Researcher: A glutamine in a target loop stands out at this site, because its backbone hydrogen-bonds directly to the start of a binder helix. The target is a nucleotidyltransferase domain-containing protein from Bacillales, and its partner is a 94-residue minibinder.

Target sequence: MTAIKSSQLDFVVNVMKDFKYPWLFAGGWSIDLGIGKVTRDHEDVDICIFREHALEVLLYFSEWTIYVAIPGEGRLELCQTLKDLDPPRYGLHLHRDHDFIEILLTDRSEDNILFRKNHHISMNYKQFVQEDSLNRKYVAPEW

Starting binder: MSEEVRERIKEVIREIIRILEEGKTKEEALKLAEKFLEKYTEERKEYFKEFIEAYQKGNKVAAFVFVKKFLESKFGDAVTYDALKEVAEYILKQ

Computed backbone of the complex, before any changes:
Amino acid sequence: MTAIKSSQLDFVVNVMKDFKYPWLFAGGWSIDLGIGKVTRDHEDVDICIFREHALEVLLYFSEWTIYVAIPGEGRLELCQTLKDLDPPRYGLHLHRDHDFIEILLTDRSEDNILFRKNHHISMNYKQFVQEDSLNRKYVAPEW
Amino acid sequence: MSEEVRERIKEVIREIIRILEEGKTKEEALKLAEKFLEKYTEERKEYFKEFIEAYQKGNKVAAFVFVKKFLESKFGDAVTYDALKEVAEYILKQ
């Protein structure tokens, strides 16, 4: 299987190289990584980080400007405190100069990853986390 | 990094937390910080002032940025992740 080559993915890997907690490529890139080839143009990179590590996200990205997407309202608010990231909020838009990363906060209970819209739907952690031949971790594409 | 430097950073962080605990307003916190800041450069005093102002306004993310700048301007690379996490936990979880 041929590994996908992308400067967008390489950029995020470099940005995240010192992040000490699990993180995974998500969104459209997780689909392409699961297929093993680029199937479309990607405007942005989404990554998944578990909500229990939201504090560490704020610490790690302290030099970035962080906005939180407000569900159902199509708008962003500046993140001012950790409580601004409490459910139902889950989408973080991170800006630094011309760089942009989106973080999707994902809930889990022990090894069960909880579906945001219905916590009765879950996936086991080992099924949720996939890995390509370059050891890049991504969210299971069926999620 | 020497054990002495680690202890100095811990002492500074404890003073920062004490000032936030005891100073319920911007004015109270800055008054409590007066002696603590006396020997610092004007640049470091300004970071600390901006930290207090942001904290009292409720922008805890901005407050953390300024206190991080304060610590790093004094101690450079000796400021560890664990030290920053301690102060971040106090500031950002409010």

Modeller: That is target Gln80, and the binder meets the site with helices 4 and 5. All structures and binding effects here are predictions, not experimental findings. Each step modifies the best design so far, the reference, and is compared with it.

Researcher: Is the binder's A88V variant a weaker or stronger partner for the target?

Modeller: Far weaker, by prediction. Binder Ala88 on helix 5 only grazes target Leu55 and Leu59, and with valine no reliable binding pose emerges. There may be too little room for a branched side chain. Alanine stays.

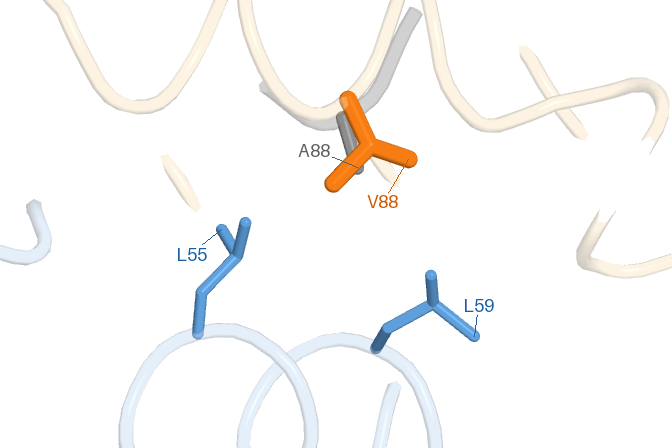
A88V laid onto the reference pose, with the old side chain gray, the new one orange, and target Leu55 and Leu59 blue. These views use one predicted model apiece and draw its polar contacts as dashes; only those that persist from model to model count as bonds in the text.

Researcher: Can you tell me whether V61Q improves or worsens binding?

Modeller: Neither; it is predicted to be neutral. Binder Val61 on helix 4 rests against target Cys79 and Gln80. Glutamine keeps the packing and backbone hydrogen bond with Gln80, loses Cys79, and hydrogen-bonds to the backbone of target Leu58. The exchange seems even, and valine stays.

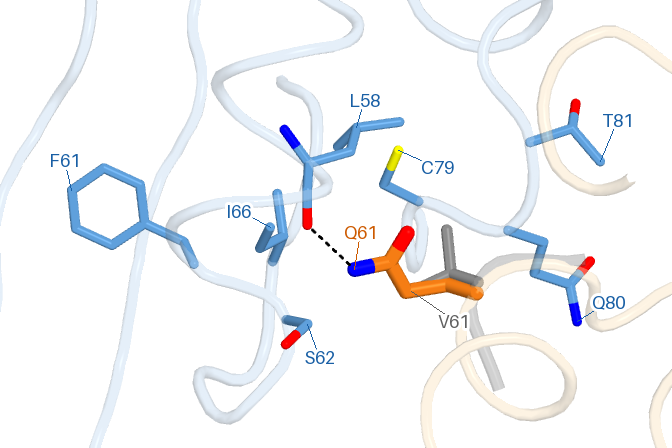
V61Q with target Leu58, Cys79, Gln80 and their neighbours.

Researcher: Does the variant with E89N and Q94V lose affinity?

Modeller: Yes, predicted affinity is lost. Binder Glu89 on helix 5 lies against target Leu55, which the shorter asparagine hardly reaches. The binder's terminal Gln94 brushes target Thr81 and Lys83, while valine makes no lasting contact. Either loss could matter, and both substitutions are dropped.

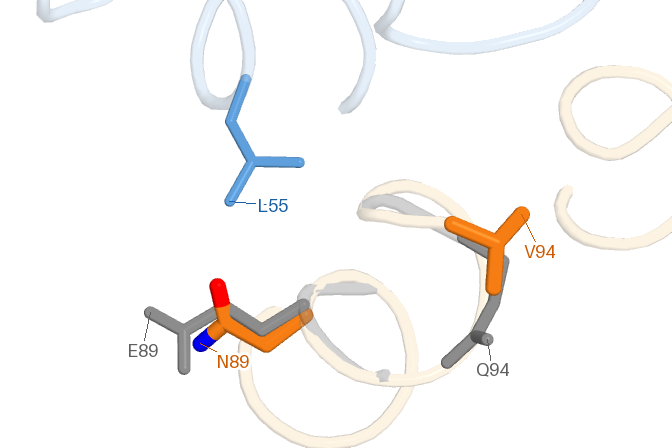
E89N and Q94V with target Leu55.

Researcher: Compare the variant carrying E89L and L92I with the reference: which binds more tightly?

Modeller: The reference, by a wide predicted margin. On helix 5, binder Glu89 and Leu92 both meet target Leu55. Leu92 also touches target Leu58 and uses its backbone to hydrogen-bond to Thr81 and Leu82. The variant cannot be placed confidently. Isoleucine's branch near the backbone might disturb this fit, but neither substitution is isolated. Both are set aside.

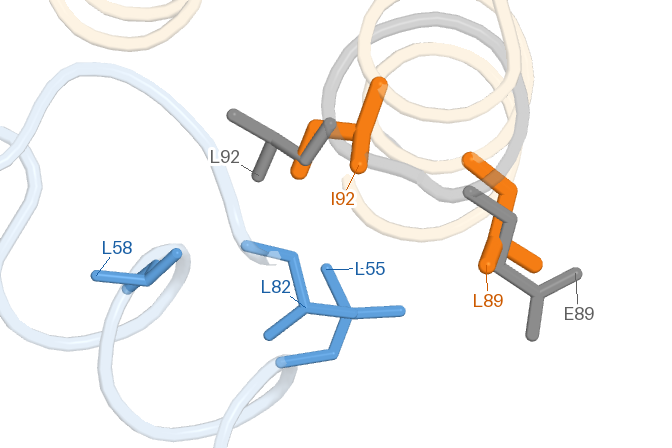
L92I and E89L with target Leu55, Leu58 and Leu82.

Researcher: Is binding lower or higher after K68F and K93R?

Modeller: Much lower in the prediction, so neither is kept. Binder Lys68 on helix 4 forms a salt bridge with target Glu63, and binder Lys93 on helix 5 leans on target Leu82. The variant has no dependable pose. Phenylalanine cannot form that bridge, a plausible cost, although the arginine may contribute.

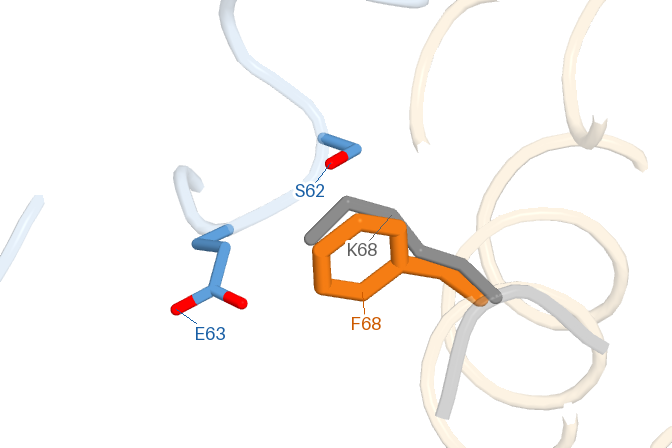
K68F laid onto the reference pose, with target Ser62 and Glu63.

Researcher: Do K60Y and L92G make a weaker or stronger partner?

Modeller: A far weaker one, as modelled. Binder Lys60 on helix 4 shares a backbone hydrogen bond with target Gln80 and touches Thr81. Glycine at binder position 92 removes the side chain covering target Leu55 and Leu58 and may loosen helix 5. With the variant's pose uncertain, the cause stays open. Both are discarded.

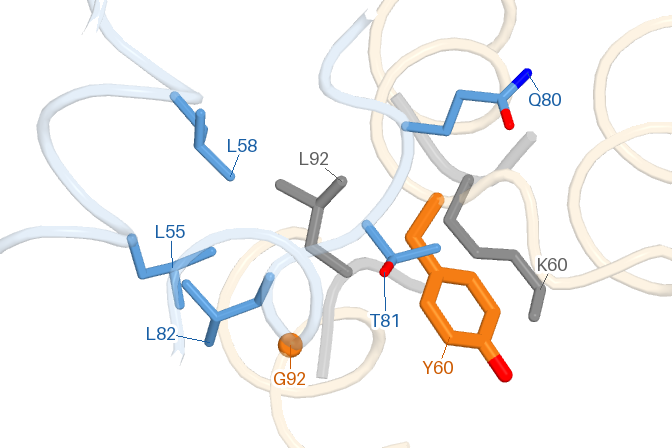
L92G and K60Y with target Leu55, Leu58, Gln80, Thr81 and Leu82.

Researcher: Do L84W and E89I improve or worsen binding?

Modeller: They greatly worsen predicted binding, so the reference stands. On helix 5, binder Leu84 skims target Leu59 and binder Glu89 meets target Leu55. No convincing complex is found for the variant. Tryptophan may be too bulky, or isoleucine may suit the helix poorly.

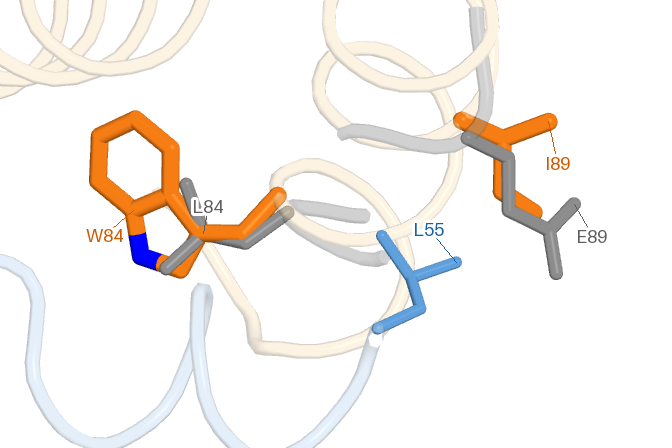
L84W and E89I with target Leu55.

Researcher: Does the binder lose affinity with K69R and A83D?

Modeller: No, it gains predicted affinity. Binder Lys69 on helix 4 has no stable target contact, whereas arginine forms a salt bridge with target Glu63, perhaps through its longer reach. Binder position 83 on helix 5 makes no lasting contact as either residue. The bridge is the likelier explanation, though K69R is not tested alone. Both substitutions enter the reference.

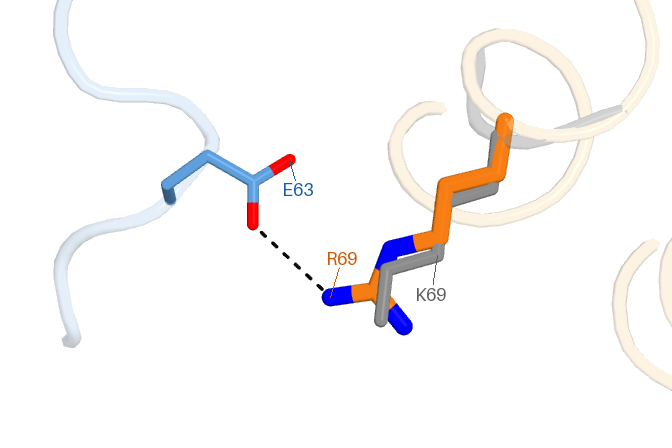
K69R with target Glu63.

Researcher: Which binds more tightly, that reference or its variant with E72I and K85L?

Modeller: The variant is predicted to, and becomes the reference. Binder Lys85 on helix 5 hydrogen-bonds to target Tyr21, pairs with Glu56 and touches Leu59. Leucine keeps only the Leu59 contact, which may suit a nonpolar side chain better. Binder position 72 on helix 4 has no persistent contact in either design. Elsewhere, binder Lys68 gains a hydrogen bond to target Ser62, and target Leu55 gains contact with binder Leu92 while losing Lys93. The credit cannot be divided between the substitutions.

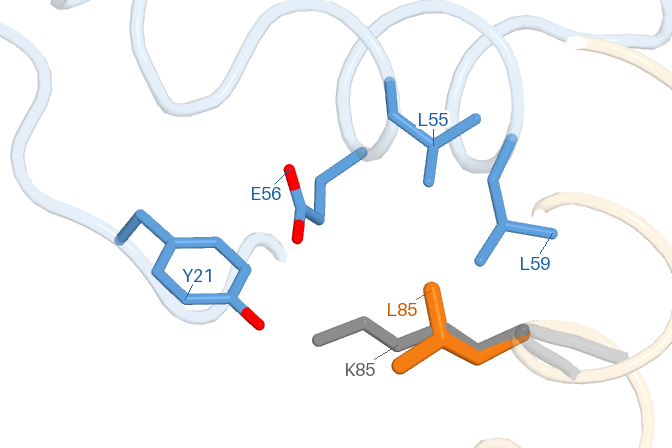
K85L with target Tyr21, Leu55, Glu56 and Leu59.

Researcher: Is binding lower or higher after V61E?

Modeller: Predicted binding is far lower. Binder Val61 nestles against target Cys79 and Gln80, and glutamate leaves no trustworthy pose. Since the similarly sized glutamine is tolerated, the likely problem is burying a negative charge. Valine remains.

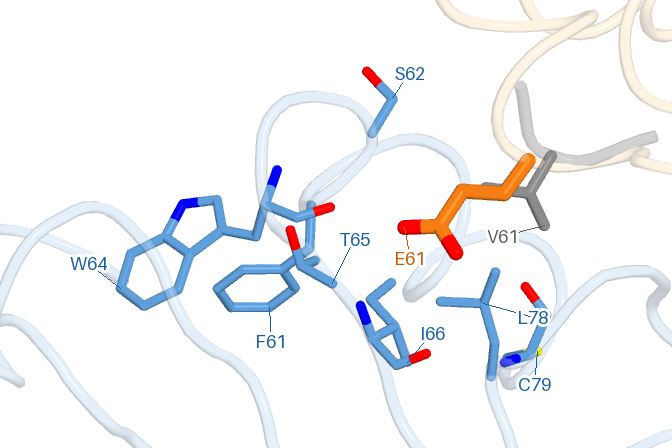
V61E laid onto the reference pose, with target residues including Phe61, Ser62, Ile66 and Cys79.

Researcher: Is the Q94D variant a weaker or stronger partner?

Modeller: Apparently neither, as computed. Binder Gln94 lightly touches target Thr81 and Lys83, while aspartate settles against Lys83. The charges are complementary, but a chain end may be too mobile to benefit. Glutamine is retained.

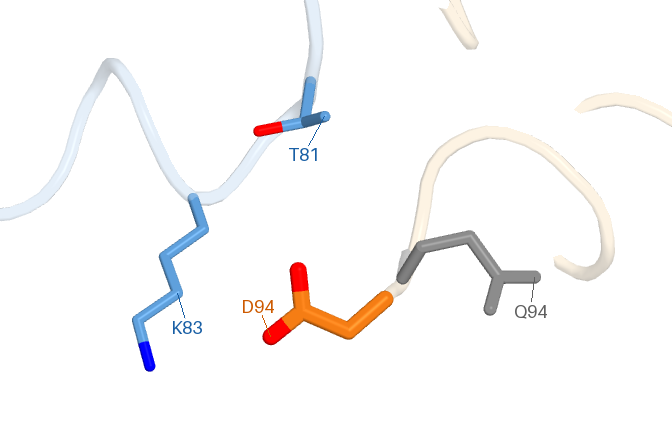
Q94D with target Thr81 and Lys83.

Researcher: Can you tell me whether V65K improves or worsens binding?

Modeller: It greatly improves predicted binding. Binder Val65 on helix 4 contacts only target Ser62, while lysine extends along both Ser62 and Glu63. Its length and positive charge probably suit this acidic spot, although no salt bridge appears. Binder Val61 also gains contact with target Leu58, and binder Lys93 loses target Leu82. Lys65 replaces valine in the reference.

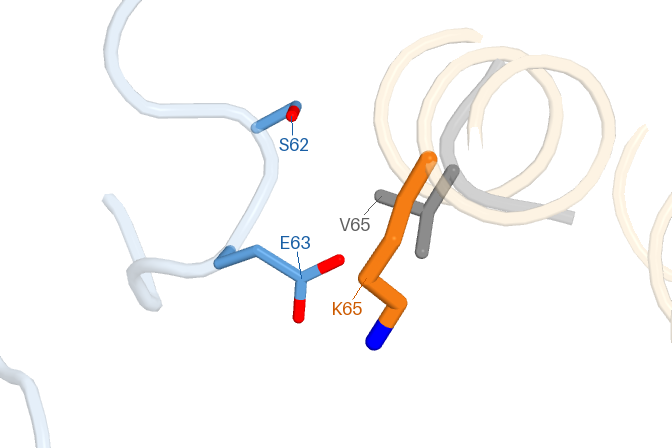
V65K with target Ser62 and Glu63.

Researcher: Does the variant with I9V and K49R lose affinity?

Modeller: No, predicted affinity is preserved. These conservative substitutions sit on binder helices 1 and 3, off the interface before and after. Binder Lys68 gains a hydrogen bond to the backbone of target Leu59, without evident benefit. Neither is carried forward.

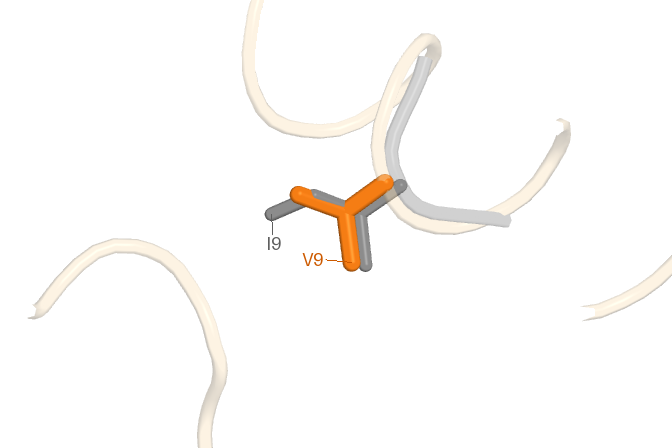
I9V, with no target residue close enough to draw.

Researcher: Compare the variant carrying R69Y and Y81E with the reference: which binds more tightly?

Modeller: The reference is predicted to bind far more tightly, and it stays. At binder position 69, tyrosine trades the salt bridge with target Glu63 for a hydrogen bond and packing. Binder Tyr81 on helix 5 lies against target Lys20 and Leu59 and hydrogen-bonds to Tyr21, whereas glutamate offers only a salt bridge with Lys20. Binder Lys65 also loses target Glu63, and binder Ala88 loses target Leu59. The new charge pair seems unable to repay these losses, though either substitution could be responsible.

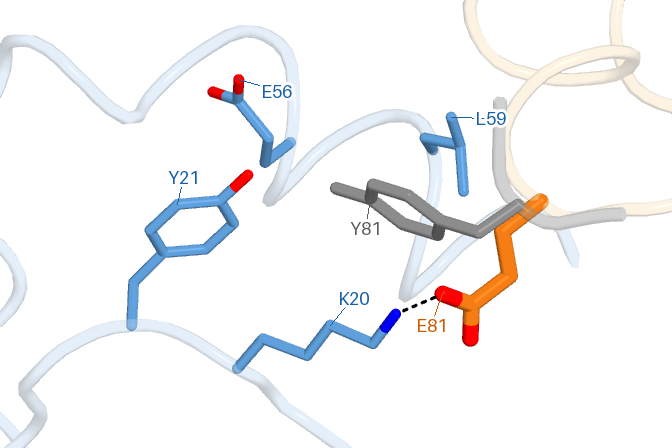
Y81E with target Lys20, Tyr21, Glu56 and Leu59.

Researcher: Is binding lower or higher after F64I?

Modeller: Neither; it is essentially the same in the prediction. Binder Phe64 on helix 4 covers target Leu59 and Ser62, while isoleucine keeps only Leu59. That leucine gains contact with binder Leu84 and a hydrogen bond to its backbone from binder Lys68, but loses binder Tyr81. Binder Lys60 also slips off target Thr81. The shifts may cancel, and phenylalanine stays.

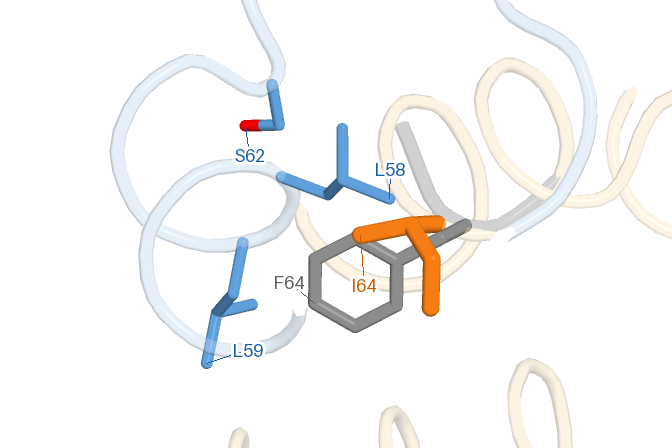
F64I with target Leu58, Leu59 and Ser62.

Researcher: Is the variant with I13V and F70M a weaker or stronger partner?

Modeller: Apparently neither, as modelled. Binder positions 13 on helix 1 and 70 on helix 4 make no sustained target contact before or after. Both remain hydrophobic, so the fold probably absorbs the changes. Neither is kept.

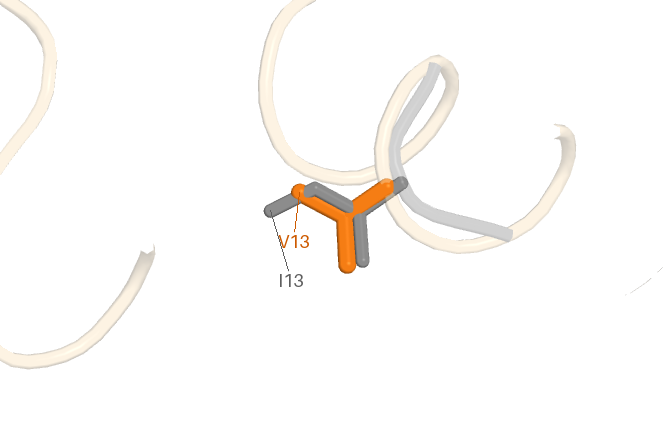
I13V, with no target residue near enough to show.

Researcher: Which design comes out best overall?

Modeller: The one carrying V65K, K69R, E72I, A83D and K85L. It is predicted to bind far better than the starting binder, with a confidently modelled interface.

Final binder: MSEEVRERIKEVIREIIRILEEGKTKEEALKLAEKFLEKYTEERKEYFKEFIEAYQKGNKVAAFKFVKRFLISKFGDAVTYDDLLEVAEYILKQ

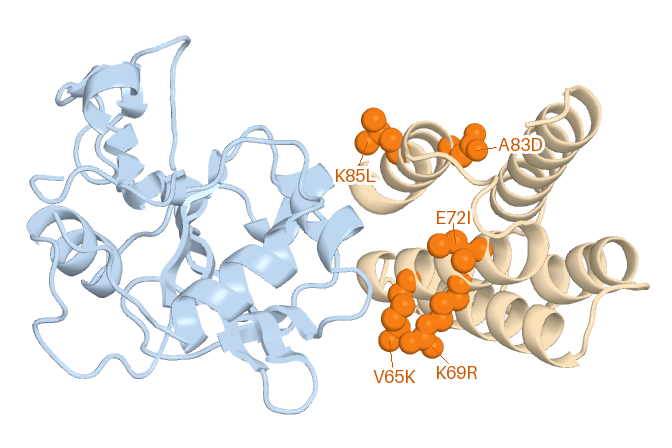
The whole final complex, with the target pale blue, the binder pale orange, and side chains that differ from the start as orange spheres.

Researcher: What does this target want from a binder?

Modeller: The predictions favor nonpolar cover over target Leu55, Leu58 and Leu59. The binder supplies it through Val61, Phe64, the ring of Tyr81, Leu85, a small Ala88 and Leu92, helped by the long side chains of Glu89 and Lys93. Isoleucine serves about as well at position 64. Backbone hydrogen bonds tie binder Lys60 and Val61 to target Gln80, and binder Leu92 to target Leu82. Beside target Ser62 and Glu63, the predictions favor long, positively charged side chains at binder positions 65, 68 and 69, with the clearest evidence for Lys65.

They argue against a negative charge at binder position 61 and added branching at 88. Less certainly, because the substitutions come in pairs, they also discourage a bulky residue at binder position 84, aromatics in place of the charges at 68 and 69, and replacing binder Tyr81, Glu89 or Leu92.